A nanobody against a bacterial toxin

The target is a bacterial toxin: MRYQVSVQFEFDPGKSDSNKTKHGINFVEAQALWKSKHVLLGAKGALEKRYLIIGRIGGEYWSAIITYRGAAIRIISVRKSTAIEIEAYAKIAG

The starting nanobody, numbered sequentially along the chain: QVQLQESGGGLVQAGGSLRLSCAVSGSFSSIILMGWYRQAPGKQREFVASITSDGITDYRDSVKGRFTISRDNAKNTVYLQMNSLKPEDTAVYYCNADVLYLGRGGSLYEYWGQGTQVTVSS

The two are predicted to dock like this:
């Protein structure tokens, strides 16, 4: 896919390691959310606009909180989706 | 609808401390993220700190090591402990929350408090 846009990611490496310990996924592994079907919810009116991304990695749903820095995606946190977040995914993607 | 109530602002000498609180009330499905922003006169509102429901924190570089954000999920309350305050920290501090609602096909909304003044004298 020579026309596929390369997505740039940034994050705090220490927070990525802590996220792996706490939730079983680091922020490198979490980039897989952008490679498959996902939904993206933007918080309206934010000075630094924040998004909730919900998608599947393997057989499980994962939710990430992110923001944009120019064209780069800054990952803030990632965890397994709650039941409420899975329901939001189904209503939007469904 | 959600309402955010800040408290704990005031006047403090440089080097001193303050603790801000923000309580969330109202109707929601989930609170995804809570945090603090600040705005000094004539400047744009800027990020200070945030915390997720699972306790992951983030900070503006200039406050890192001096400010600590924490959250009491049972009370839907977020706190900002502000130590080693500098005159440059003088601003109105606003509580912020990102709230998920299911009832309209899944929507994320941002809410703001009214702000609390922090004044750090030299």
């Amino acid at each position: 896919m020579r026309y596929q846009v390369s997505v740039q990611f940034e994050f705090d490496p220490g927070k990525s390691d802590s996220n792996k310990t706490k939730h079983g996924i680091n922020f490198v592994e979490a980039q897989a959310l952008w490679k498959s079907k996902h939904v993206l919810l933007g918080a309206k009116g934010a000075l630094e606009k924040r998004y909730l991304i919900i998608g599947r990695i393997g057989g499980e749903y994962w939710s990430a909180i992110i923001t944009y820095r120019g064209a780069a995606i800054r990952i803030i946190s990632v965890r397994k989706s709650t039941a409420i977040e899975i329901e939001a995914y189904a209503k939007i993607a469904g | 609808q959600v309402q955010l109530q800040e408290s704990g602002g005031g006047l403090v000498q440089a080097g001193g401390s303050l603790r801000l609180s923000c309580a969330v009330s109202g109707s929601f499905s989930s609170i995804i993220l809570m945090g603090w922003y600040r705005q000094a006169p004539g400047k744009q509102r800027e990020f200070v700190a945030s915390i997720t429901s699972d306790g992951i924190t983030d900070y503006r570089d200039s406050v890192k090591g001096r400010f600590t954000i924490s959250r009491d999920n049972a009370k839907n309350t977020v706190y900002l402990q502000m130590n080693s305050l500098k005159p440059e920290d003088t601003a109105v501090y606003y509580c912020n929350a990102d709230v998920l609602y299911l009832g309209r096909g899944g929507s994320l909304y941002e809410y703001w408090g009214q702000g609390t003044q922090v004044t750090v004298s030299s």

All structures here are computer models, and their binding effects are predicted rather than measured.

1. Due to N96P/L102Y, the predicted interaction is undermined. The variant cannot be placed confidently, so we can only reason from the original contacts. In CDR3, N96 hydrogen-bonds to target R50, which proline cannot do, and L102 rests on the target's helical I84, E87 and A88.

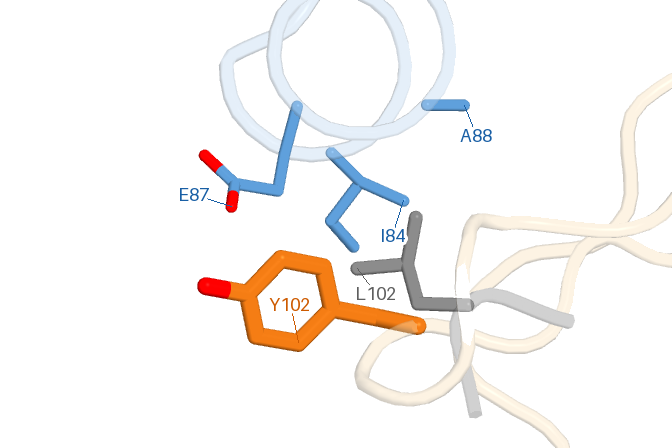
L102Y beside target I84, E87 and A88, with the old side chain gray, the new one orange and target residues blue. Throughout, dashed lines are the polar contacts of just the one model drawn; a bond that most other predictions lack is treated as absent in the text.

2. If D54Q/D58Q is engineered into CDR2, the toxin is expected to find a looser partner. D54 hydrogen-bonds to target H23 and lies against R79, while D58 grazes target K15. The new pose is uncertain, but removing two negative charges beside basic residues is a plausible cost.

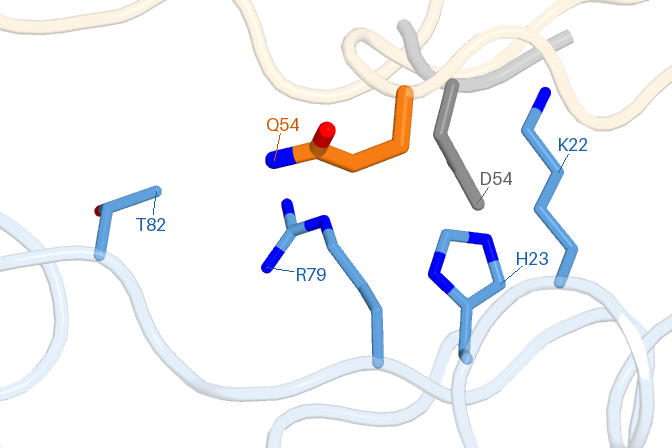
D54Q with target K22, H23, R79 and T82.

3. With D54Y/L102K, the nanobody is predicted to bind more weakly than the starting design, still the best so far. No reliable pose emerges. Tyrosine replaces the small acid by target H23 and R79, and lysine puts a charge by target I84; either could be responsible.

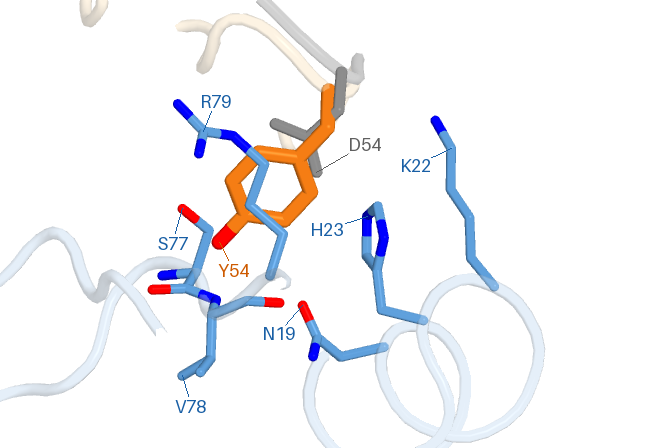
D54Y, overlaid on the earlier pose, with target K22, H23 and R79.

4. Due to L33I/G106E, the modelled interaction is reinforced. In CDR1, I33 keeps the contact with target R50 and adds I65. In CDR3, where glycine hardly reached the toxin, E106 lies against target A88, K91 and I92 and forms a salt bridge with K91. Either gain could matter, and both mutations are carried forward.

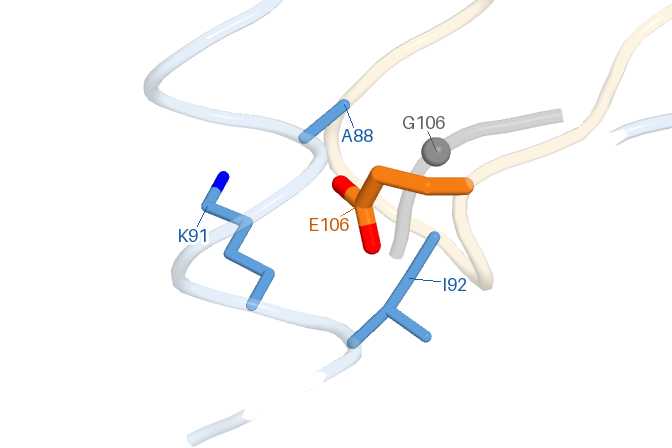
G106E with target A88, K91 and I92.

5. If I32F/L102P is introduced, the toxin should find a much looser partner, by prediction. I32 in CDR1 sits on target L52 and I65, where a ring may be too bulky, and proline could distort CDR3 beside target I84. Without a trustworthy pose, both ideas remain guesses.

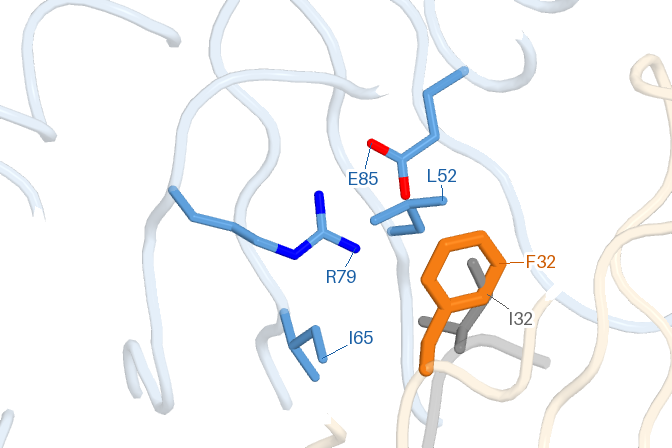
I32F with target L52, I65, R79 and E85.

6. The L102F/G103I variant is computed to bind far more weakly than the best design so far. Its placement is uncertain. Both mutations add bulk near the target helix bearing I84 and K91, and the nanobody may need the flexibility of G103, although that residue only brushes K91.

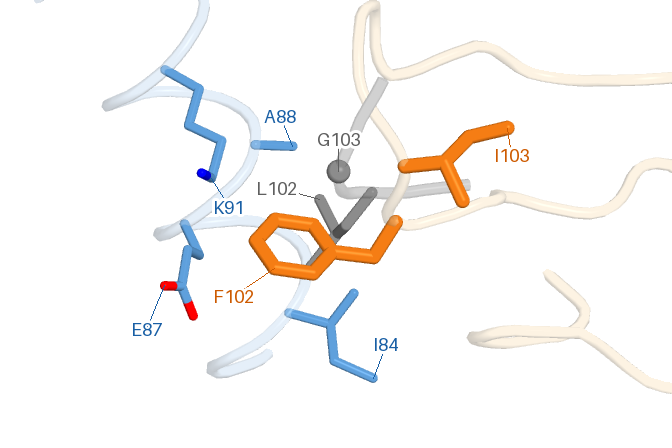
L102F/G103I with target I84, E87, A88 and K91.

7. Due to S53D/G105L, the predicted interaction is strengthened. In CDR2, D53 turns a hydrogen bond to target R79 into a salt bridge, although it sits near the like-charged target E85 and binder D54 loses its own bridge to R79. L105 covers target I84, E87 and A88, where glycine made no lasting contact, and binder L108 gains a backbone hydrogen bond to target G42. Charge pairing and added burial may both help, and both mutations stay.

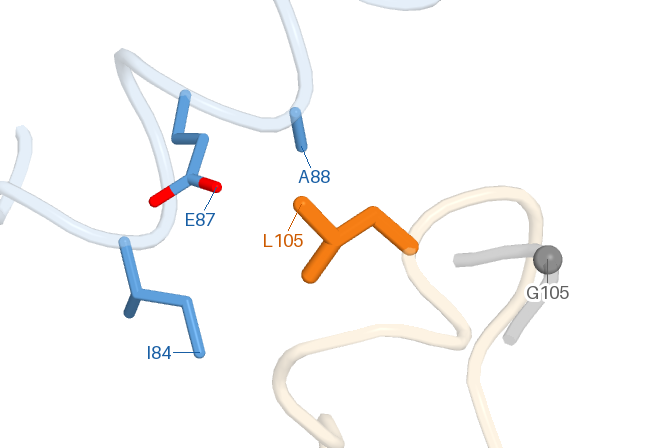
G105L, with the old binder overlaid on the new pose, beside target I84, E87 and A88.

8. If L100I/L105G/L108F is built into CDR3, the toxin is expected to find a far looser partner. All three leucines make contacts: L100 with target I84, L105 with the same helix, and L108 with target L41, G42, A43 and L52. The variant has no dependable pose, so the losses cannot be separated.

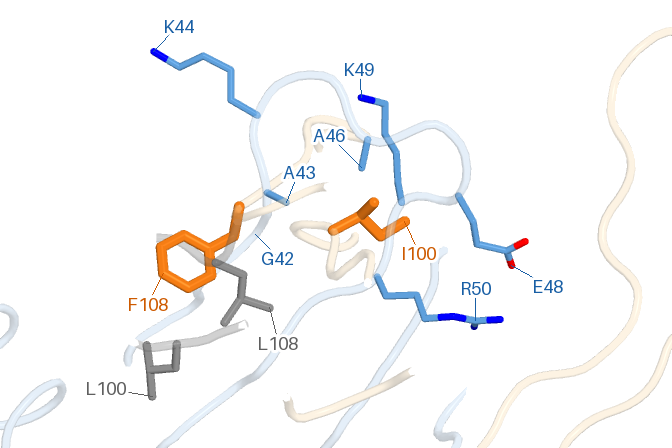
L108F/L100I, overlaid on the earlier pose, with target G42, A43, K44 and R50.

9. With L100A/L102N, predicted binding falls far below that of the best design so far. Both leucines lay against target I84, and neither the short alanine nor the polar asparagine holds a contact. Uncovering that hydrophobic side chain is the likely penalty.

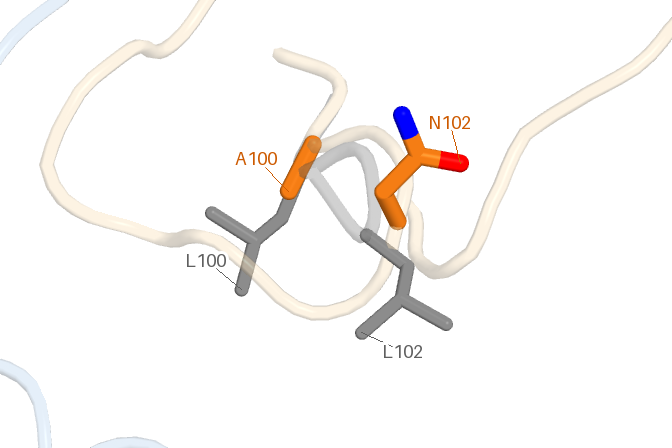
L102N/L100A, with the old binder overlaid on the new pose and no target residue near enough to draw.

10. Due to S50W/I56R, the modelled interaction is severely undermined. Yet CDR2 gains contacts: W50 reaches target R50 and I76, and R56 stays on target S77 while hydrogen-bonding to S18 and the K15 backbone. Elsewhere, binder L105 leaves target I84, and binder E110 and W112 lose target L47. The added bulk may shift the whole nanobody.

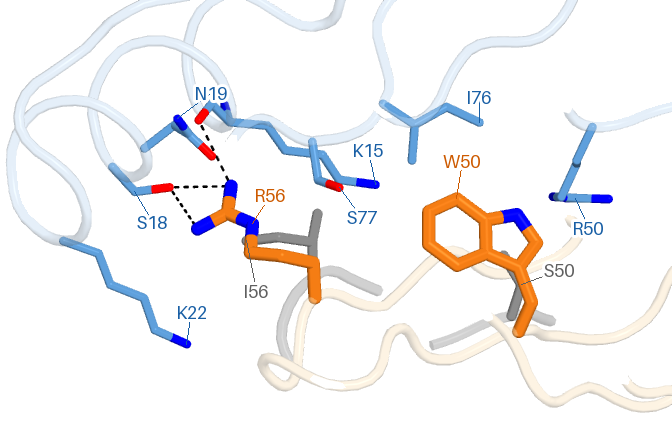
I56R/S50W with target K15, S18, R50, I76 and S77.

11. If D54P/Y109D is introduced, the toxin is predicted to find a much looser partner. D54 hydrogen-bonds to target H23 and, through backbone, to K22, while Y109 in CDR3 only skims target A43. The pose is unresolved, but proline lacks both a carboxylate and an amide hydrogen, making position 54 the likelier problem.

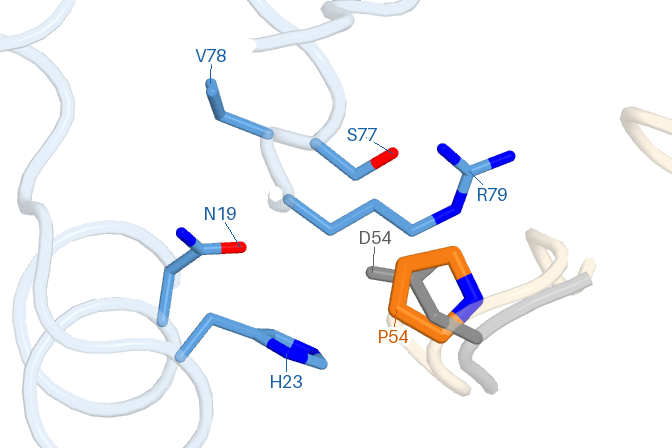
D54P with target N19, H23, S77 and R79.

12. The S29R/S107F variant is computed to bind far more weakly than the best design so far. R29 in CDR1 settles on target I84, which serine only grazed, and F107 in CDR3 loses a marginal contact with target L41 and G42. Binder L105 comes off target I84, E87 and A88, and binder L102 takes over the last two. That rearrangement may be the cost.

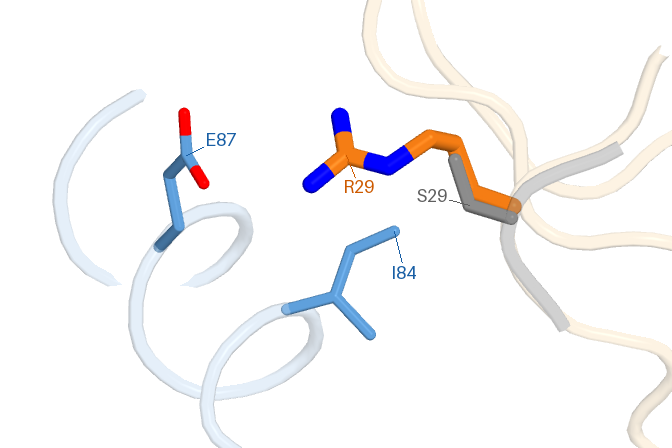
S29R with target I84 and E87.

13. Due to I32Y/D58Y/E110M, the predicted interaction is greatly weakened. Y32 keeps target L52 and I65 and adds a hydrogen bond to E85. Y58 trades salt bridges with target K15 and R74 for packing and a hydrogen bond to the I76 backbone. M110 in CDR3 stays on target A46 but swaps a hydrogen bond to the L47 backbone for one to K44. The new contacts apparently cannot repay the lost charge pairs and the departure of binder L100 and L105 from target I84.

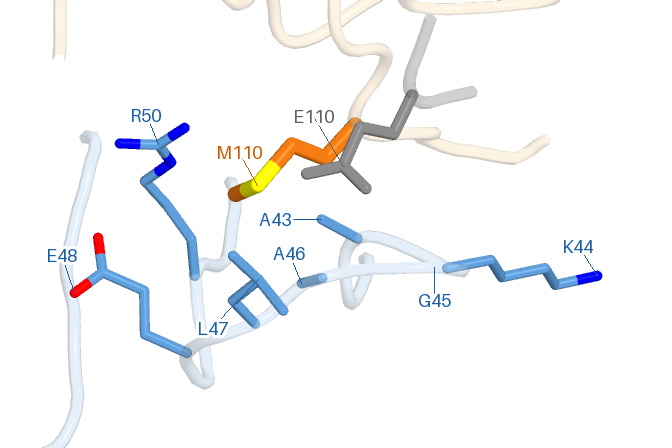
E110M with target K44, A46, L47 and R50.

14. If I33W/L108Q is engineered in, the toxin is expected to find a looser partner. W33 keeps target R50 and reaches I65, but binder I32 loses I65. Q108 adds hydrogen bonds to the backbone of target K44 and R50 while giving up L41 and L52. Polar contacts seem a poor exchange for that hydrophobic packing, though tryptophan may share the blame.

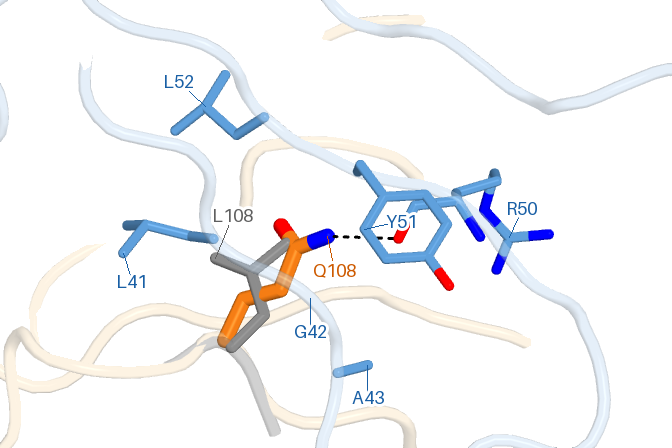
L108Q with target L41, G42, A43, R50 and L52.

15. With S29D/I56S/L102R, the nanobody is predicted to bind more strongly than the best design so far. D29 now lies against target I84, and S56 exchanges packing on target S77 for a hydrogen bond to the I76 backbone. R102 keeps the I84 contact, presumably through its long aliphatic stem, and adds a salt bridge with target E87. Binder D54 also gains a hydrogen bond to target S77. All three mutations are kept, with the credit undivided.

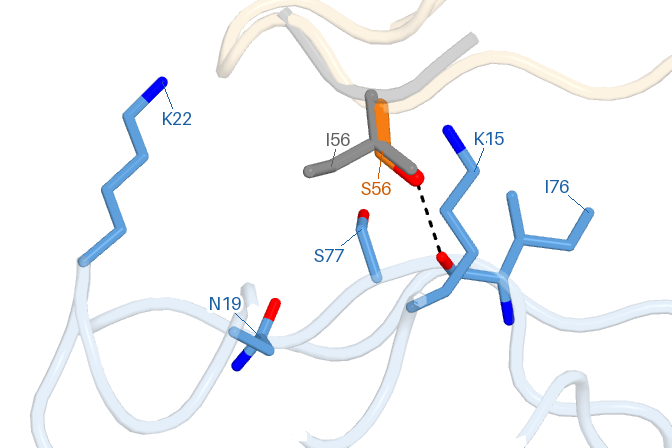
I56S with target K15, N19, K22, I76 and S77.

16. Due to T52H/G55Q/S107Y, the modelled interaction is undermined. H52 in CDR2 stays on target I65 and hydrogen-bonds to S77 and R79, while Q55 and Y107 scarcely reach the toxin. However, binder I32 loses target I65, and binder D54 and S56 lose their hydrogen bonds to target S77 and I76. The larger CDR2 side chains may be displacing well-placed neighbours.

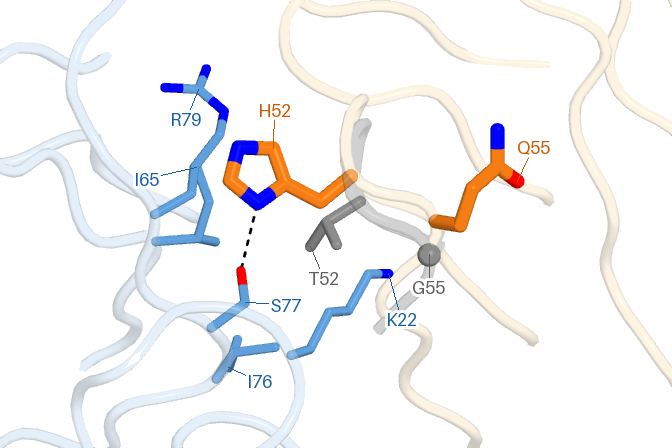
T52H/G55Q with target K22, I65, I76, S77 and R79.

The best design overall is variant 15, carrying S29D/L33I/S53D/I56S/L102R/G105L/G106E, with a confidently modelled interface and predicted binding far stronger than at the start: QVQLQESGGGLVQAGGSLRLSCAVSGSFDSIIIMGWYRQAPGKQREFVASITDDGSTDYRDSVKGRFTISRDNAKNTVYLQMNSLKPEDTAVYYCNADVLYRGRLESLYEYWGQGTQVTVSS

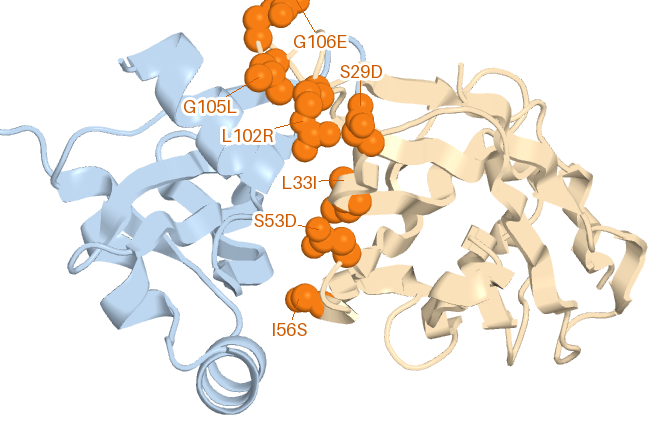
The final complex, with the target pale blue, the binder pale orange and side chains that differ from the start as orange spheres.

The predictions favor aliphatic cover on the toxin's exposed hydrophobic residues. Binder L100, L105 and the stem of R102 surround target I84, with R102 also pairing with E87. Binder I32 sits on target L52 and I65, and binder L108 on target L41 to A43. Target R50 is met by binder I33 and Y37, and target L47 by framework R45 and W112. The bridge from binder E106 to target K91 comes and goes, and is absent from the final model.

In CDR2, the models prefer small polar and acidic side chains: D53 for target R79, D54 for H23 and S77, S56 for the I76 backbone, T57 for K15 and D58 for R74. Since mutations always came in groups, individual preferences are inferences. On that basis, avoid removing those acids, uncovering target I84, putting prolines at contact positions, or adding aromatic bulk whose new contacts displace existing ones.